The target is a SnoaL-like domain-containing protein from Pseudomonadota.

Target sequence: MALFEKLVKSLESNTADDYLELLHPEYVFVRHQSGEEVAKEAWSATVTGMFNAMAEGKLSWSDTRCLYENDDILVYHNIGTFPDGTKESIIAVHTLRDGKIIRTESGATPLNL

Starting binder sequence: QSKEEKIKELLREYRKKLERVESEEEFRRIMREFVQALRESGFSEAQIEDAIEDMFMMLEVRSALQ

A model of the two together, with the target as the first chain:
């Protein structure tokens, strides 16, 4: 199963466990605007909160598409819908190592609604 | 205007303010104003706690994706 398919399946699950298994032990999340690196432990806490919000219907993802994938990189698109009723269009770039995600950087653009 | 719509409106208004803050003191002040606006609009303490959780989740997720 390609990593994109595993990622999509993990986002359809009730818990963060499947998603977190896709992350390399040395994973960092990079905040696109600041360049700040968020360590795996802190990012994992954020993702757990996201899955809790998803389970309560307060956060959802739609229009998930793979833009490019090979052994080294996965680039994908989706749309996030938030509790304040707003939506954001998201492009994420995942750097891969040994079949795991070692680094993510994403950009989000507010949709005009 | 329904109460559901009012909460979304207040979430949007105060989220935008919180995204522009430059200090912890300013963050805390704006959060207190958000809570007060919810109370003045007639929301229960349980609804206010839920809205605070929504605010923190949105700020964390949107900051991470930015």
């Amino acid at each position: 199963m390609a990593l994109f398919e595993k990622l999509v399946k993990s986002l359809e699950s009730n818990t963060a466990d499947d998603y977190l298994e896709l992350l390399h032990p040395e994973y960092v999340f990079v905040r696109h605007q600041s360049g700040e690196e968020v360590a795996k432990e802190a990012w994992s806490a954020t993702v757990t909160g996201m899955f809790n919000a998803m389970a309560e219907g307060k956060l959802s993802w739609s229009d998930t598409r793979c833009l490019y994938e090979n052994d080294d990189i996965l680039v994908y698109h989706n749309i996030g819908t938030f509790p304040d009723g707003t939506k954001e269009s998201i492009i994420a770039v995942h750097t891969l190592r040994d079949g795991k995600i070692i680094r993510t950087e994403s950009g989000a653009t507010p949709l005009n609604l | 205007q329904s109460k559901e719509e009012k909460i979304k409106e207040l979430l949007r208004e105060y989220r935008k303010k919180l995204e522009r803050v430059e200090s912890e003191e300013e963050f805390r002040r704006i959060m207190r104003e958000f809570v007060q606006a919810l109370r003045e609009s007639g929301f229960s303490e349980a609804q206010i706690e839920d809205a605070i959780e929504d605010m923190f989740m949105m700020l964390e997720v949107r900051s991470a994706l930015q």

All structures and binding outcomes here come from computation, not from measurement.

Candidate 1 carries D54E/E60A/Q66E. In the starting design, our first template, binder Asp54 pairs with target Lys58, while Glu60 hydrogen-bonds to target Thr46 and Gln66 to target His32 and Gln33. Can these mutations be regarded as beneficial for engaging the target?

Result: No, they are predicted to be highly detrimental. Glu54 keeps the salt bridge, but Ala60 loses its hydrogen bond and Glu66 sits near the like-charged target Glu88. Either change could contribute.

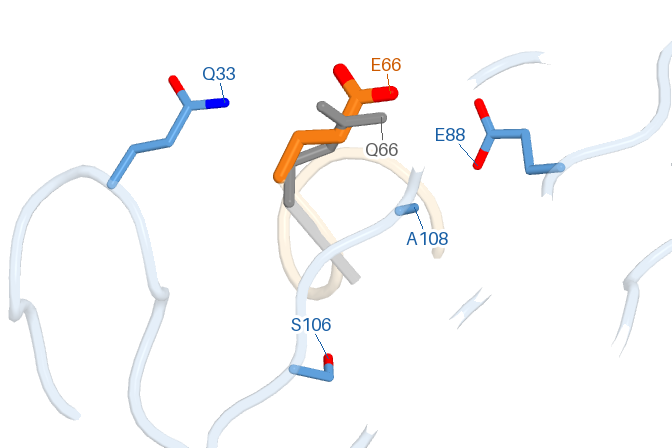
Q66E, with the old side chain in gray, the new in orange, and target Gln33, Glu88, Ser106 and Ala108 in blue. Throughout, dashed lines are the polar contacts of just the one model drawn; the text follows the consensus of the predictions, so the two can differ.

Candidate 2, L11Y, enlarges a leucine in the binder's first helix that rests against target Pro83 and Asp84. What is the net effect on binding?

Result: A predicted net loss. Tyrosine reaches the same loop residues, so its ring probably adds bulk without finding a new partner.

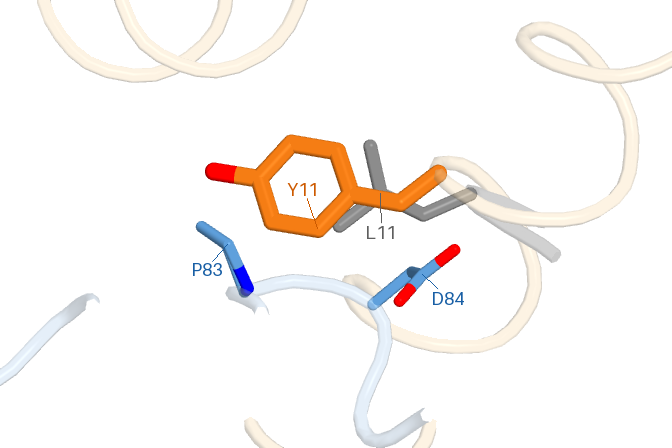
L11Y beside target Pro83 and Asp84.

Candidate 3 is K8F/D54L/R62G. Binder Lys8 touches target Asp84, Asp54 pairs with target Lys58, and Arg62 engages target Phe82, Thr86 and Glu88. Is there any binding penalty?

Result: Yes, a large predicted penalty. The binder cannot be placed reliably, so its new contacts are unknown. Glycine removes a well-connected side chain and may also weaken the third helix.

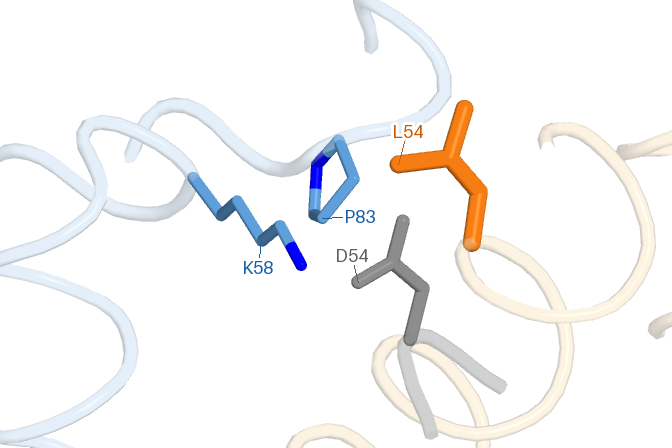
D54L with target Lys58 and Pro83.

Candidate 4, A64S, adds a hydroxyl to binder Ala64, which lies against target Trp43 near the end of the third helix. Would this be a gain or a loss for binding?

Result: A predicted gain, and this becomes the template. Ser64 contacts target Phe29, hydrogen-bonds to target Arg31 and pairs its backbone with target His32. A small polar side chain seems to anchor the helix end, although some neighboring hydrogen bonds disappear.

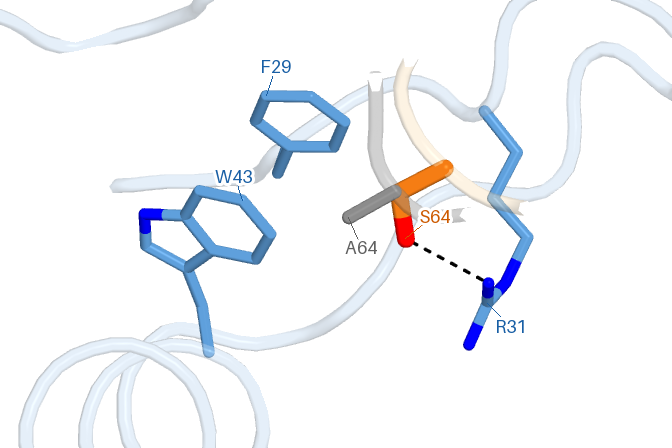
A64S among target Phe29, Arg31 and Trp43.

Candidate 5, R62M, replaces the binder arginine that lies on target Phe82, hydrogen-bonds to Thr86 and forms a salt bridge with Glu88. Is it an improvement or a regression over the template?

Result: An improvement in predicted binding, so R62M is carried forward. Met62 contacts target Phe82 and Thr86, while binder Arg15 takes up a hydrogen bond to that threonine. The salt bridge appears dispensable when a flexible chain still covers the aromatic ring.

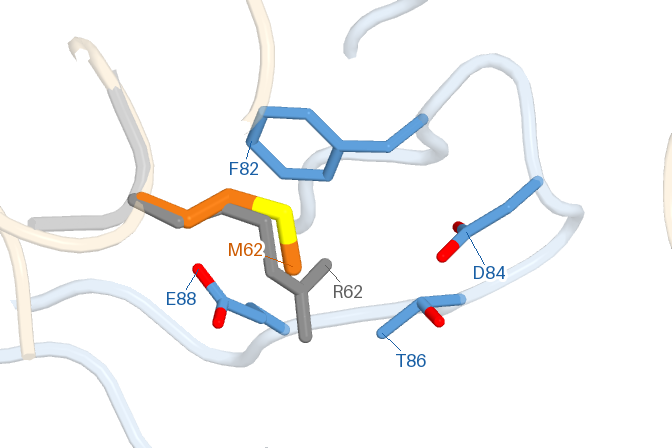
R62M with target Phe82, Asp84, Thr86 and Glu88.

Candidate 6 combines R12M/D50Y/E60D. Binder Arg12 hydrogen-bonds to the backbone of target Asp84, Asp50 sits near target Glu56, and Glu60 pairs with target Arg31. Can this combination be considered beneficial?

Result: No, it is computed to be detrimental. Asp60 keeps the salt bridge, but Met12 loses the hydrogen bond and Tyr50 only grazes target Lys58. Binder Ser64 also loses its backbone bond to target His32, so weaker anchoring may be responsible.

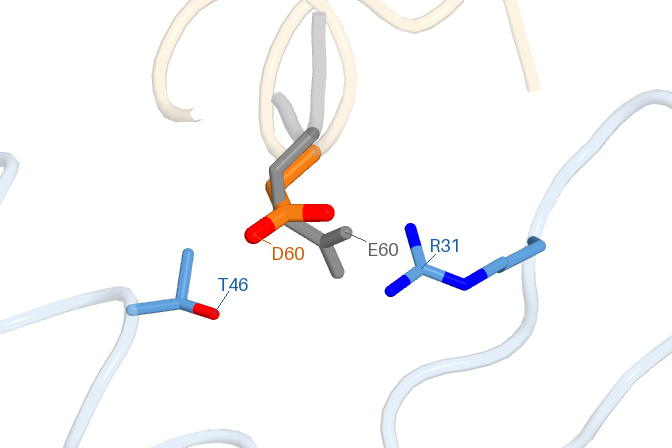
E60D beside target Arg31 and Thr46.

Candidate 7 is L65Y. Binder Leu65 touches target Phe29 and shares a backbone hydrogen bond with target Ala108. What is the net effect of the larger side chain?

Result: No net effect is predicted, and the template keeps leucine. Tyr65 adds packing against target Ile90, Ser106 and Ala108, but binder Val61 loses contact with target Phe82. Such gains and losses may cancel.

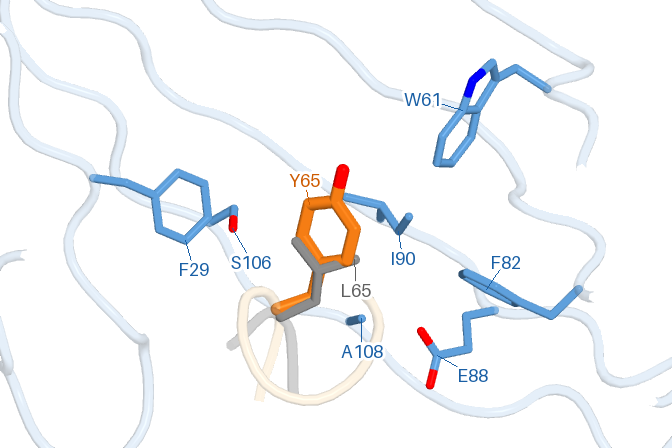
L65Y amid target residues including Phe29, Ile90, Ser106 and Ala108.

Candidate 8 carries K8D/R12H/S63D. Binder Lys8 and Arg12 both contact target Asp84, while Ser63 just brushes target Arg31. Do these mutations incur a binding penalty?

Result: Yes, a heavy one is predicted, and no dependable arrangement of the complex emerges. Removing positive charge and adding an acid near target Asp84 is a plausible cause, though no single mutation can be blamed.

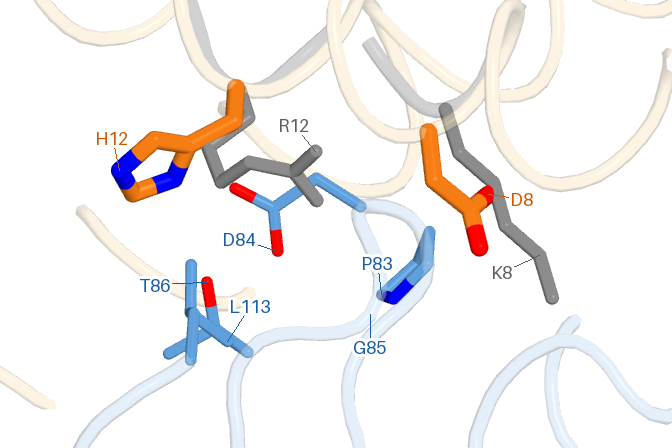
R12H and K8D near target Pro83, Asp84, Gly85 and Thr86.

Candidate 9, R15S, shortens the first-helix arginine that forms a salt bridge with target Asp84 and a hydrogen bond with target Thr86. Would binding gain or lose?

Result: It is predicted to lose greatly. Ser15 makes no lasting contact, and binder Met58, Met62 and Ser64 each lose some packing. The arginine's reach and charge probably help seat the whole binder.

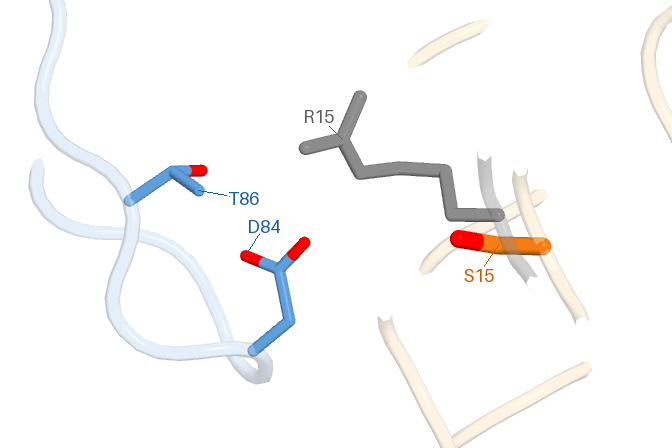
R15S with target Asp84 and Thr86.

Candidate 10 is K8E/L11E/L65S. Binder Lys8 and Leu11 lie against the target's Asp84 loop, and Leu65 rests on target Phe29. Is this variant an improvement or a regression?

Result: A severe regression in predicted binding, with no trustworthy placement of the binder. The new acids may repel target Asp84, and replacing both leucines removes nonpolar surface.

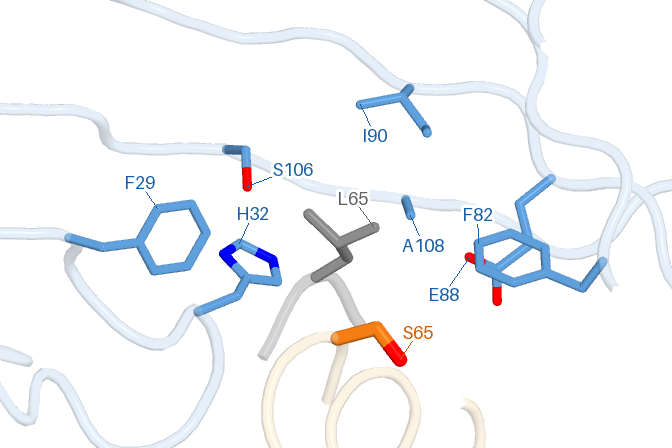
L65S, overlaid on the template's pose, near target Phe29, Ile90, Ser106 and Ala108.

Candidate 11 brings K8E/R15N/Q66F. Binder Lys8 and Arg15 engage target Asp84, and Gln66 hydrogen-bonds to target Gln33 and Glu88. Can these changes be called beneficial for engagement?

Result: No, they are modelled as strongly detrimental. Glu8 still touches target Asp84, but Asn15 scarcely reaches it, and Phe66 gives up the terminal hydrogen bonds. Given R15S, losing the arginine could explain much of this.

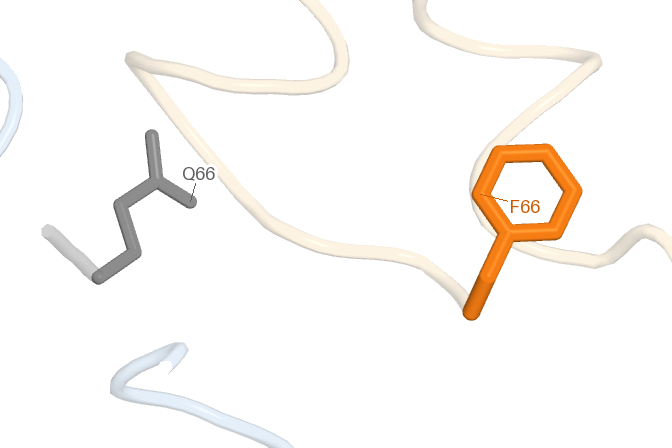
Q66F, with the template overlaid on the new pose and no target residue near enough to draw.

Candidate 12, M57L/M58R/V61T, alters the binder's third helix. Met57 touches target Met50 and Pro83, Met58 covers target Phe82, Pro83 and Asp84, and Val61 meets target Met50 and Phe82. What is the net effect on binding?

Result: A large predicted loss. Leu57 and Thr61 still make packing contacts, and Arg58 gains salt bridges to target Asp84 and Glu88 but leaves Pro83. Added polarity may suit this largely nonpolar patch poorly.

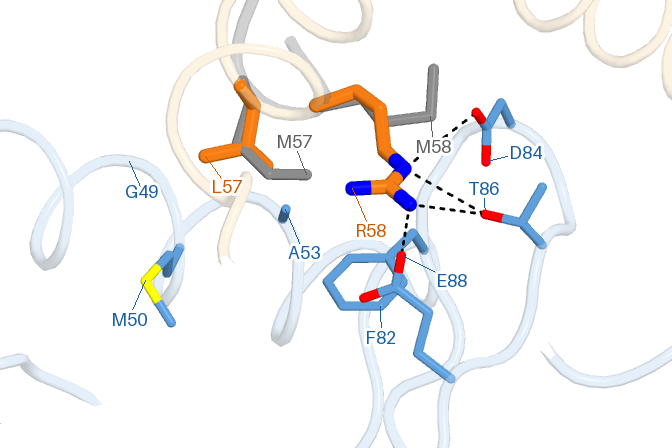
M58R and M57L with target Gly49, Met50, Phe82, Asp84 and Glu88.

Candidate 13, V61Y, puts an aromatic ring where binder Val61 meets target Met50 and Phe82. Any binding penalty?

Result: Yes, a large one in the prediction. Tyr61 additionally reaches target Trp43, Thr46 and Trp61, yet binder Met58, Glu60 and Leu65 each lose a packing partner. The ring probably crowds the site and shifts its neighbors.

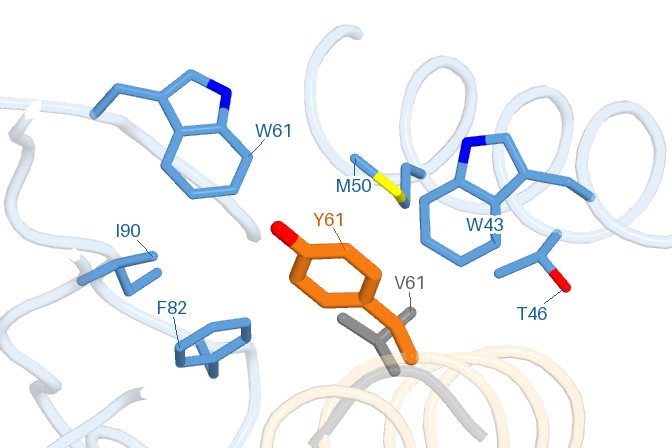
V61Y among target Trp43, Thr46, Met50, Trp61 and Phe82.

Candidate 14, M58K, changes only the binder methionine lying across target Phe82, Pro83 and Asp84. Would lysine be a gain or a loss?

Result: A large loss in computed binding. The lysine bonds to target Asp84 and Thr86, but both it and binder Leu11 lose touch with target Pro83, and binder Arg15 loses its bond to Thr86. As with M58R, a positive charge here seems to disrupt better interactions than it creates.

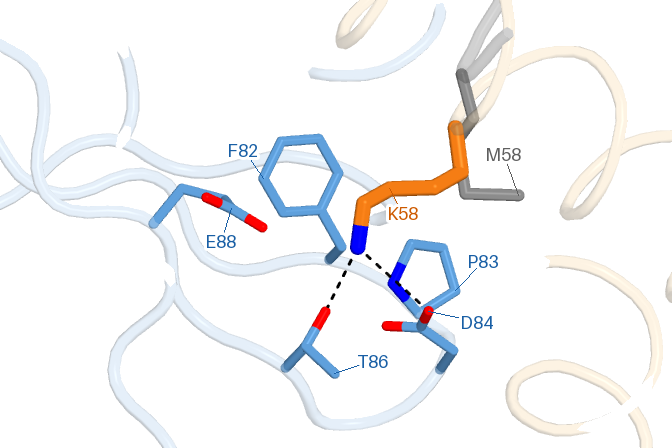
M58K beside target Phe82, Pro83, Asp84 and Thr86.

Candidate 15 carries D54L/M62K/Q66R. Binder Asp54 pairs with target Lys58 but lies near target Glu56, Met62 touches target Phe82 and Thr86, and Gln66 hydrogen-bonds to target Glu88. Is this an improvement or a regression?

Result: A predicted improvement, and it becomes the template. Leu54 nestles against target Ala53, Lys58 and Pro83. Lys62 and Arg66 both form salt bridges with target Glu88, the lysine still covering Phe82 and the arginine reaching Pro110. Better charge matching probably helps, but the credit cannot be divided. D54L also appeared in candidate 3, a reminder that a group's outcome says little about each member.

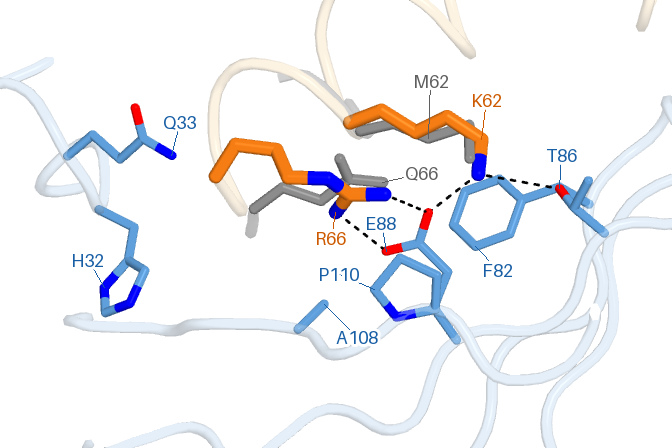
Q66R and M62K with target Gln33, Phe82, Thr86, Glu88 and Pro110.

Candidate 16 is Q47E/M58E/R66Q. Binder Gln47 has no stable target contact, Met58 covers target Phe82 through Asp84, and Arg66 pairs with target Glu88. Can this set be regarded as beneficial?

Result: No, it is predicted to be inconsequential, and the template stays. Glu58 preserves methionine's packing and hydrogen-bonds to the backbone of target Asp84 despite their like charges. Gln66 hydrogen-bonds to target Glu88, and binder Lys62 gains a salt bridge to target Asp84, perhaps offsetting the one lost.

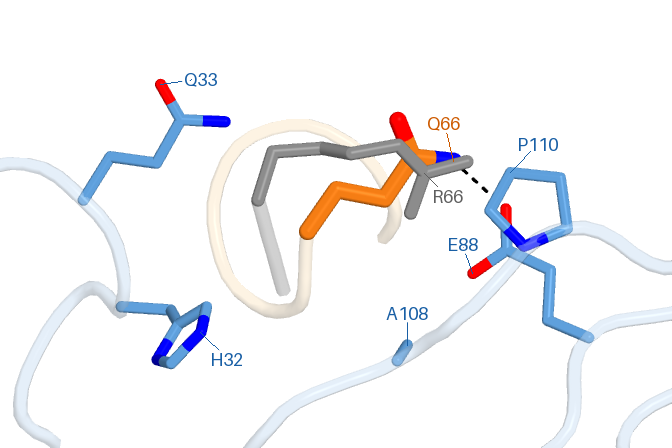
R66Q near target His32, Gln33, Glu88 and Pro110.

Candidate 17, V61G, removes the binder side chain that contacts target Met50 and Phe82. What is the net effect?

Result: A steep loss in predicted binding. Gly61 only skims target Thr46 and Met50, and binder Ser64 loses its hydrogen bonds to target Arg31 and His32. Glycine likely leaves a gap and loosens the helix.

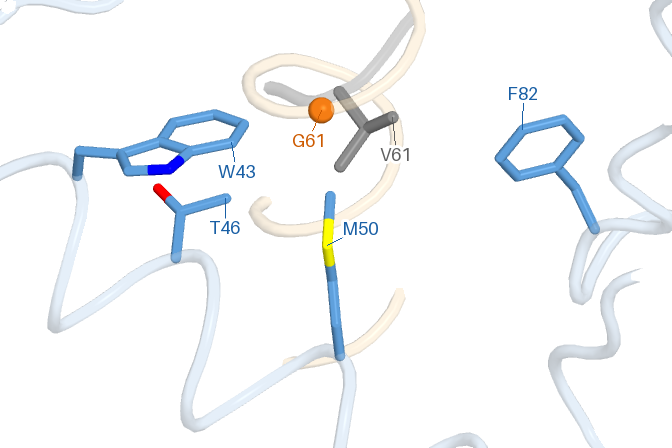
V61G with target Trp43, Thr46, Met50 and Phe82.

Candidate 18, E60F, replaces the binder glutamate that pairs with target Arg31 and leans on target Thr46. Does binding pay a penalty?

Result: Yes, a penalty is predicted. Phe60 contacts target Val38, Trp43 and Thr46, but that packing apparently fails to repay the lost salt bridge.

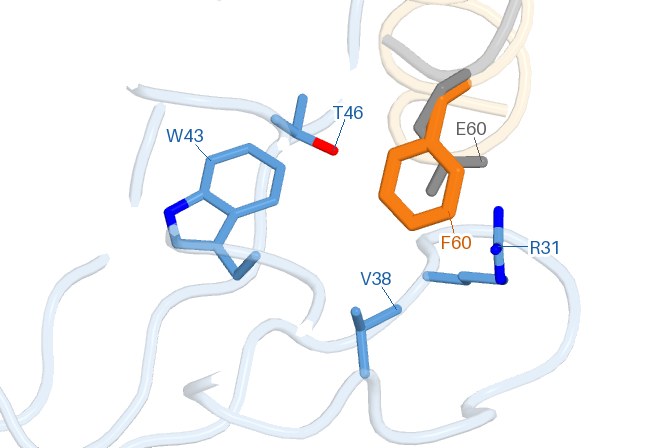
E60F among target Arg31, Val38, Trp43 and Thr46.

Candidate 19 combines R12E/L54A/V61A. Binder Arg12 hydrogen-bonds to the backbone of target Asp84, Leu54 touches target Ala53, Lys58 and Pro83, and Val61 meets target Met50 and Phe82. Would this be a gain or a loss?

Result: A large predicted loss. Glu12 lacks the hydrogen bond, Ala54 retains only target Pro83, and Ala61 only target Met50. Thinner packing and an acid beside target Asp84 may both contribute.

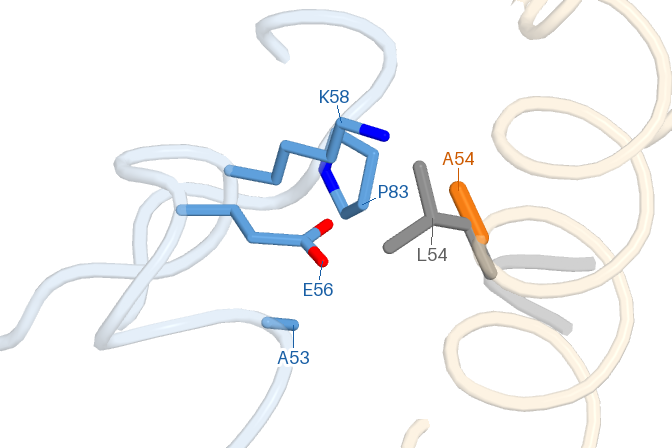
L54A beside target Ala53, Glu56, Lys58 and Pro83.

The best design overall is candidate 15, which differs from the start by D54L/R62K/A64S/Q66R and is predicted to bind far better, with a confidently modelled interface.

Its sequence: QSKEEKIKELLREYRKKLERVESEEEFRRIMREFVQALRESGFSEAQIEDAIELMFMMLEVKSSLR

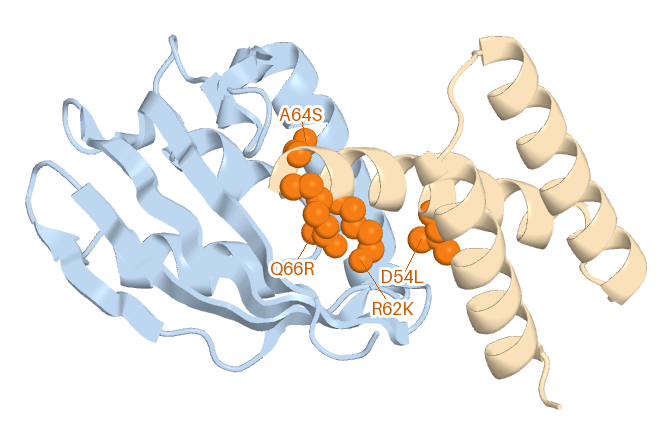
The whole final complex, with the target in pale blue, the binder in pale orange and side chains that differ from the start as orange spheres.

The predictions favor a binder that meets the target's Asp84 loop with positive side chains from its first helix. Binder Arg15 has the clearest support, while Lys8 and Arg12 are changed only in combinations. Next to them, leucine suits position 11 better than tyrosine.

On the binder's third helix, the predictions favor a compact nonpolar valine at 61 against target Met50 and Phe82, and a residue at 58, such as methionine, that stays packed on target Phe82 and Pro83. Glutamate at 60 and serine at 64 supply polar partners for target Arg31. Leucine at 54, lysine at 62 and arginine at the terminal position 66 are favored as a set, the positive pair facing target Glu88, while position 65 accepts leucine or tyrosine.

They argue against shortening binder Arg15, putting a positive charge at 58, using glycine or a bulky ring at 61, and trading the salt bridge at 60 for aromatic packing. Acids at 8, 11 and 12 are probably also best avoided.